# Side-chain swaps in an antibody Fv against RelE

The target is the bacterial addiction module toxin RelE: MKPTRRHKQFKKHFKIRIVPNKKLILQFQECLILFKAGHRGYLLNDHALTGKLAGKRAFSVAGNIRVVYEETEDVITFLDIGSHNQVYR

The starting Fv, numbered sequentially along each chain, is: VH: EVQLVESGGGVVQPGGSLRLSCAASGFTIKYSYMHWVRQAPGKGLEWVSVISGDGGSTYYADSVKGRFSISRDDSKNSLYLQMNSLRTEDTALYYCAKEKLEFNSATDRYDSIILVWGQGTTVTVSS VL: QSVLTQPPSASGTPGQRVTISCSGSSSNIGSYAVNWYQQLPGTAPKLLIYSNKYRPSGVPDRFSGSKSGTSASLAISGLQSEDEADYYCAALENIYGWVFGGGTKLTVL

All structures and outcomes here are computed predictions, and none has been confirmed by experiment.

1. Q: VH G53 shares a backbone hydrogen bond with target P20. VL I95 rests against target K22 and L26 and makes a backbone hydrogen bond to K22. What do VH G53->R and VL I95->Y do together? A: The variant ranks far worse than the starting design, which stays the parent. The Fv can no longer be placed reliably on the target. Either larger side chain might crowd the interface, but their effects cannot be separated.

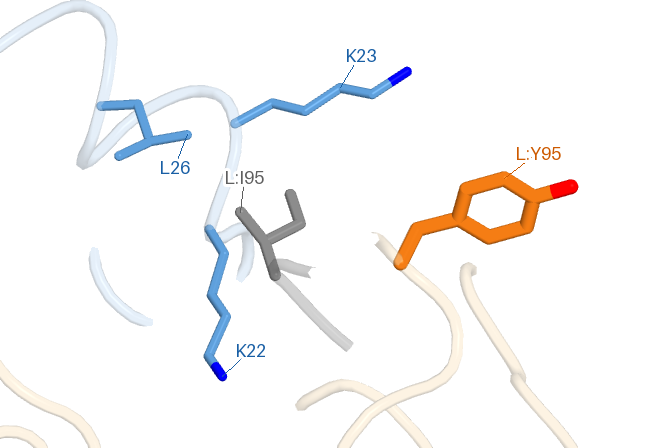
VL I95->Y overlaid on the parent's pose, with the old side chain gray, the new one orange, and target K22, K23 and L26 blue. Here and below, any dashes link polar atoms that lie close in one sampled model; the text follows the consensus of the predictions, so the two can differ.

2. Q: VH D54 only grazes target P20 and N21. How does VH D54->V fare? A: Predicted affinity falls, and the parent stands. The model settles on no dependable binding arrangement, so the contacts do not explain the loss in this background.

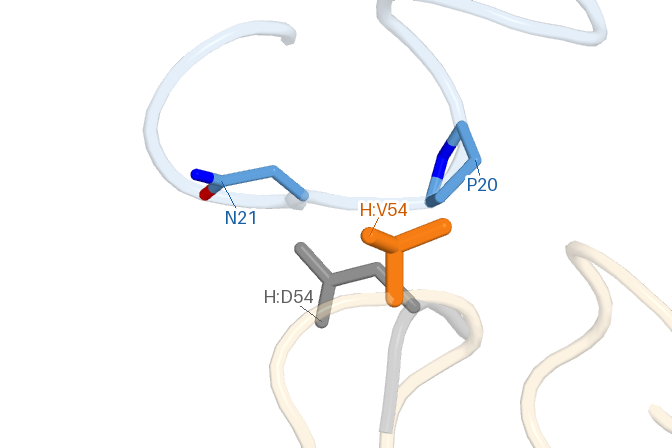
VH D54->V beside target P20 and N21.

3. Q: VH S105 has no consistent target contact, while VH Y110 lies against target F14 and I25 and makes a backbone hydrogen bond to Q29. What follows from VH S105->D with VH Y110->M? A: The pair ranks better and is carried forward. VH D105 forms a salt bridge with target R6, and VH M110 keeps the tyrosine's contacts. Nearby, VH D54 meets target P20, VH F103 reaches target F28, VH L101 trades target I25 for K22, and VH S112 loses its hydrogen bond to that lysine. Both the charge pairing and the flexible methionine may help, though this trial isolates neither.

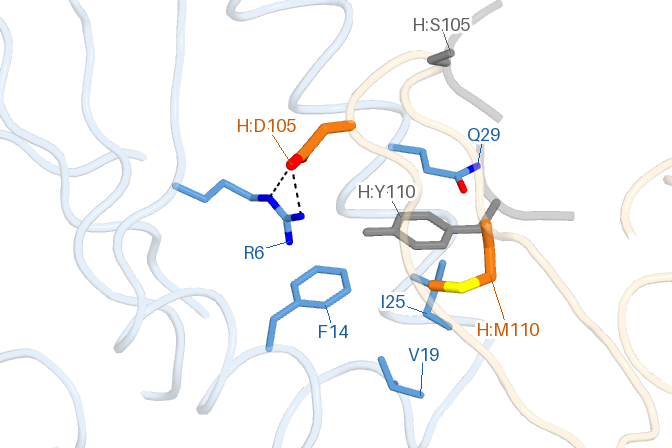
VH Y110->M and S105->D with target R6, F14, V19, I25 and Q29.

4. Q: VH Y33 sits against target P20 and K22 and hydrogen-bonds to the K22 backbone. What does VH Y33->F do? A: It brings a large predicted loss and is dropped. No reliable complex emerges. Phenylalanine lacks only the hydroxyl, so that group's hydrogen bond is probably an important anchor.

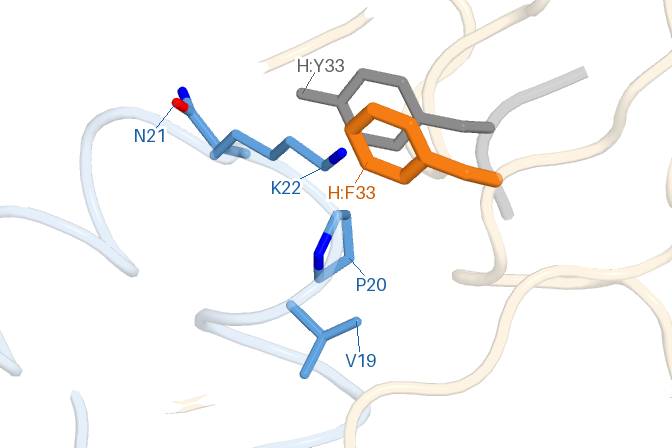
VH Y33->F with target V19, P20, N21 and K22.

5. Q: VH L101, in CDR-H3, contacts target V19 and K22. How does VH L101->T compare with the parent? A: Predicted affinity rises, making this the new parent. Threonine only brushes target V19, K22 and I25, while VH M110 gains target K22 and loses F14. A smaller side chain here may give neighboring residues room to settle.

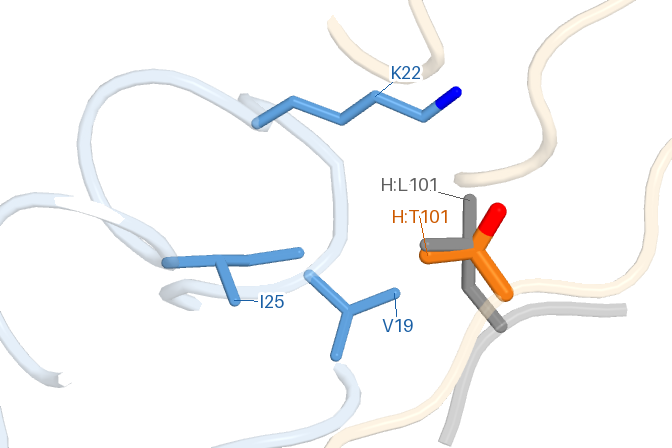
VH L101->T near target V19, K22 and I25.

6. Q: VH E99 forms a salt bridge with target K22. What happens with VH E99->Y? A: The swap is computed to be strongly unfavorable and is discarded. The Fv's placement becomes uncertain. The likely cause is that a bulky neutral ring cannot replace the negative charge facing the lysine.

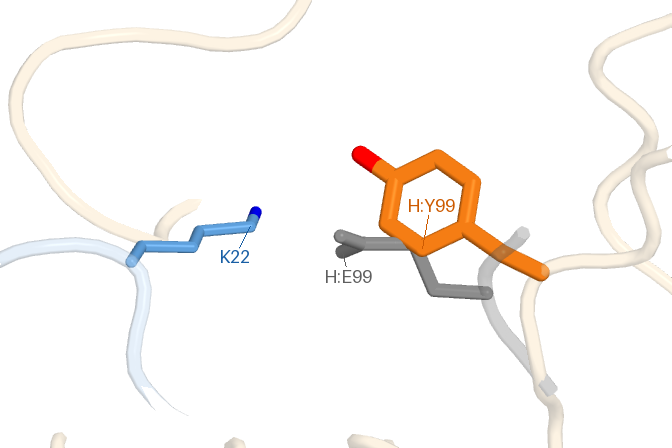
VH E99->Y overlaid on the parent's pose, with target K22.

7. Q: VH N104, in CDR-H3, makes no lasting contact with the target. What is the effect of VH N104->D? A: The ranking is about the same, and the parent is retained. Aspartate makes no lasting contact either, so its charge presumably finds no partner.

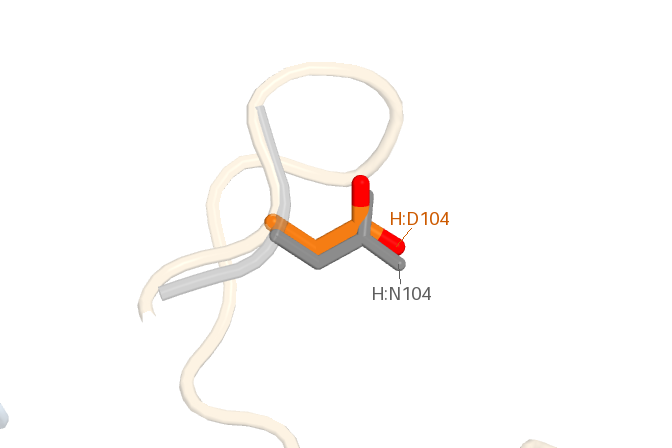
VH N104->D, with no target residue close enough to draw.

8. Q: VH Y33 touches target P20 and K22 and bonds to the K22 backbone. VH M110 touches target K22 and I25, with a backbone hydrogen bond to Q29. What comes of VH Y33->G plus VH M110->L? A: The pair ranks worse and is not kept. Leucine preserves the methionine's contacts, but glycine holds none of the tyrosine's, and VH G53 loses its backbone bond to target P20. Removing the tyrosine is the likelier cause, although leucine is not tested alone.

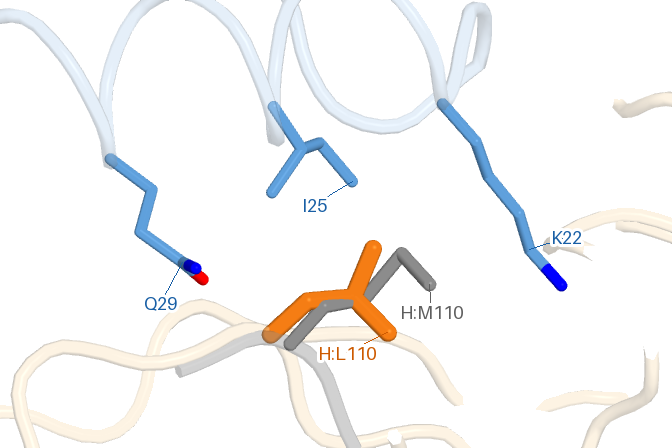
VH M110->L with target K22, I25 and Q29.

9. Q: In the current parent, VH D54 leans on target P20 and shares a backbone hydrogen bond with it. What does VH D54->V do here? A: It is predicted to boost binding and joins the parent. Valine lies against target P20 without the hydrogen bond, VH G53 loses its own bond to that proline, and VH Y31 leaves target I16. A nonpolar side chain plausibly suits the proline ring. The same swap ranks worse in trial 2, where this position scarcely reaches the target, so the benefit seems to depend on the swaps adopted in between.

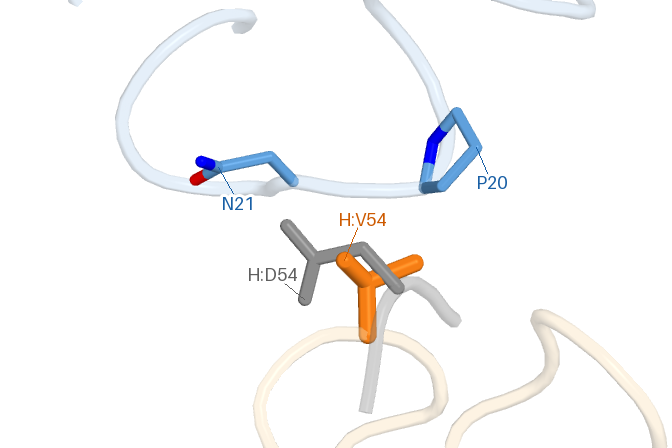
VH D54->V next to target P20 and N21.

10. Q: VH T101 now rests against target K22. How does VH T101->Y fare? A: Predicted affinity falls sharply, so threonine stays. Tyrosine contacts target V19, K22 and I25, and VH Y31, D108 and M110 gain contacts with target I16, K36 and F14, respectively. However, VH F103 loses target F14, F28 and Q29. The added bulk probably displaces that phenylalanine, at a cost the new contacts cannot repay.

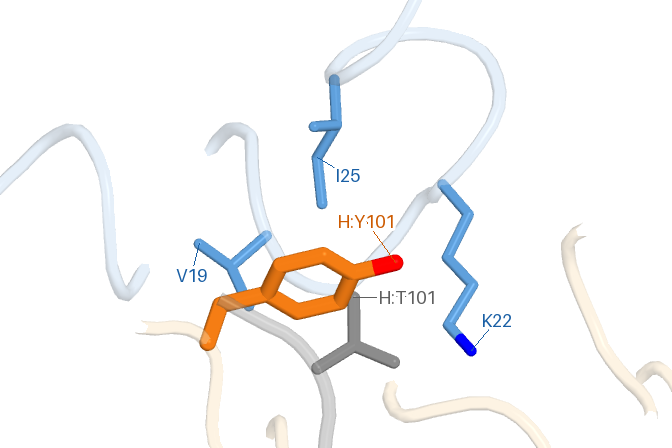
VH T101->Y with target V19, K22 and I25.

11. Q: VH M110 lies along target K22, I25 and L26, with its backbone bond to Q29. What does the reversal VH M110->Y do? A: It is computed to be unfavorable, and methionine remains. Tyrosine keeps the backbone bond and covers target F14, I25, F28 and Q29, while VH F103 loses target F14 and F28. VH T101 shifts from target K22 to V19, VH Y31 regains target I16, and VH S112 bonds to target K22 again. The two aromatic rings, VH Y110 and F103, appear to compete for one patch.

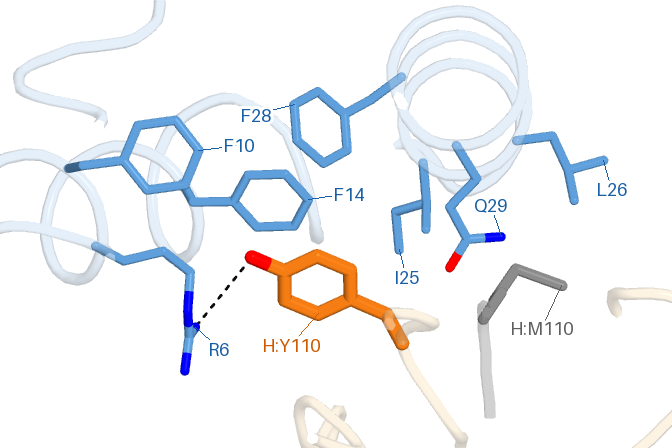
VH M110->Y with target R6, F10, F14, I25, L26, F28 and Q29.

12. Q: VH A106, in CDR-H3, has no regular partner on the target. What results from VH A106->E? A: Predicted affinity is essentially unchanged, and the swap is not adopted. Glutamate also finds no partner and probably faces solvent.

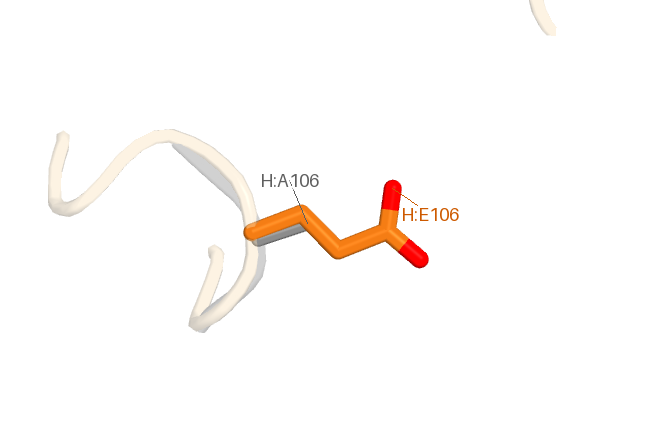
VH A106->E, with no target residue near enough to show.

13. Q: VH L115, at the end of CDR-H3, makes no persistent target contact. How does VH L115->D compare? A: It ranks far worse, and leucine stays. Aspartate does not engage the target either, so interface contacts offer no explanation. Leucine may support the loop's base or the VH–VL pairing, where a charge could be disruptive.

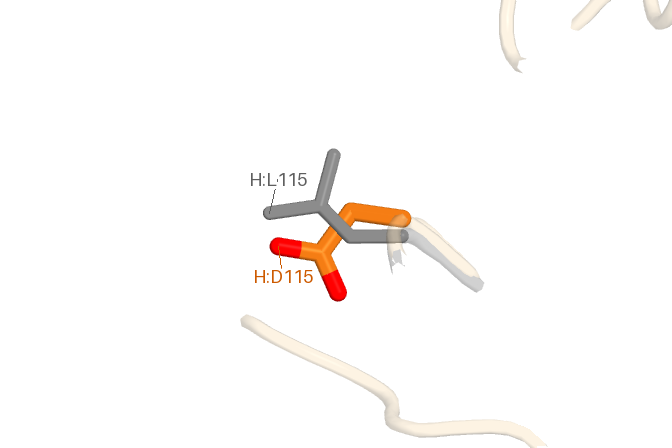
VH L115->D, with the parent overlaid on the new pose and no target residue close enough to draw.

14. Q: VH G53, in CDR-H2, now has no stable contact with the target. What does VH G53->H do? A: The swap is computed to be roughly neutral, and the parent stands. Histidine meets target P20 and VH F103 gains target I25, but VH Y31 loses target P20 and VH Y33 loses its bond to the target K22 backbone. These gains and losses may cancel.

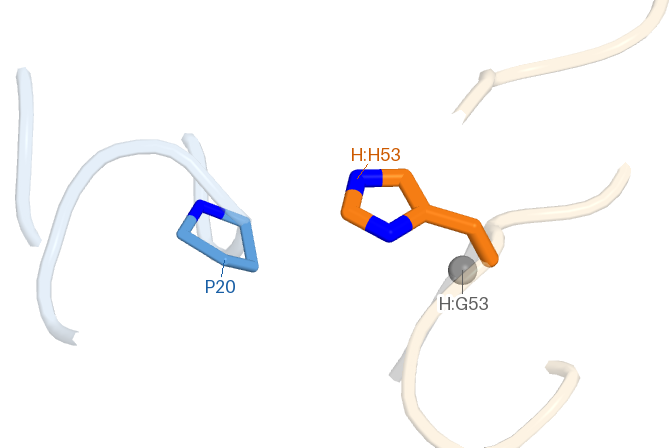
VH G53->H beside target P20.

15. Q: Neither VH E102 nor VH I113 consistently touches the target. What follows from VH E102->D with VH I113->E? A: The variant ranks about level with the parent and is set aside. VH D102 just skims target F14 and V19, and VH E113 stays out of contact, so apparently neither adds a useful interaction.

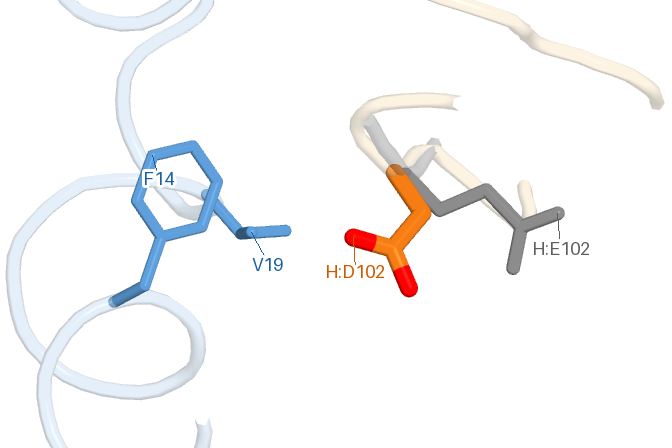
VH E102->D near target F14 and V19.

16. Q: VH M110 still contacts target K22, I25 and L26 and has its backbone bond to Q29. What is the effect of VH M110->Q? A: It is predicted to diminish binding greatly and is rejected. Glutamine keeps the backbone bond and the contact with target K22, but loses I25 and L26. It is similar in length to methionine, so its polar amide is the likely mismatch with these nonpolar residues.

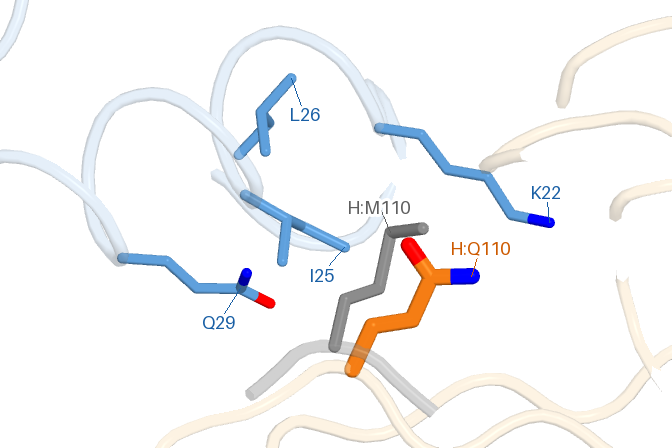
VH M110->Q with target K22, I25, L26 and Q29.

The best design comes from trial 9, carries VH D54->V, L101->T, S105->D and Y110->M, and ranks far better than the start, with a confidently predicted interface. Its sequence is: VH: EVQLVESGGGVVQPGGSLRLSCAASGFTIKYSYMHWVRQAPGKGLEWVSVISGVGGSTYYADSVKGRFSISRDDSKNSLYLQMNSLRTEDTALYYCAKEKTEFNDATDRMDSIILVWGQGTTVTVSS VL: QSVLTQPPSASGTPGQRVTISCSGSSSNIGSYAVNWYQQLPGTAPKLLIYSNKYRPSGVPDRFSGSKSGTSASLAISGLQSEDEADYYCAALENIYGWVFGGGTKLTVL

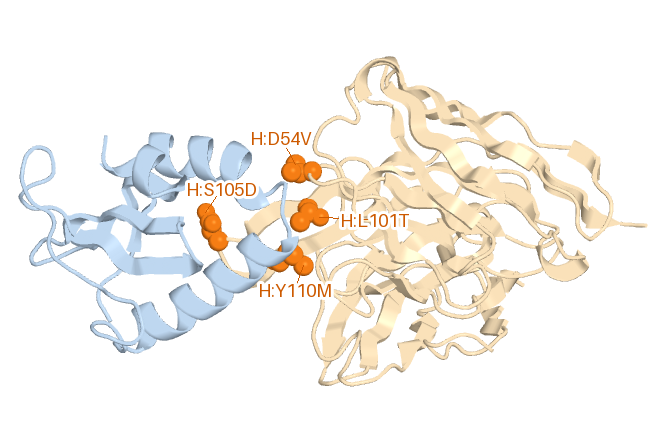
The whole final complex, with the target pale blue, the binder pale orange, and side chains that differ from the start as orange spheres.

The predictions favor a binder that surrounds target K22, with a negative charge at VH E99, a hydroxyl at VH Y33 for the lysine's backbone, and VL I95 against target K22 and L26. They also favor a flexible nonpolar side chain at VH 110 for target I25 and L26, and a small one at VH 101. Both choices appear to leave VH F103 room to lie against target R6, F14, F28, Q29 and L32. Once the CDR-H3 swaps are in place, valine at VH 54 suits target P20.

Acidic residues fit where they reach a positive charge: VH D105 pairs with target R6, and VH D108 with target R6 and K36, although neither contribution is tested alone. Acids added at VH 104 or 106 bring no predicted gain. The predictions argue against tyrosine at VH 99, 101 or 110, a polar amide at VH 110, removing the VH Y33 hydroxyl, combining VH G53->R with VL I95->Y, and putting aspartate in place of VH L115, even though that leucine lies away from the target.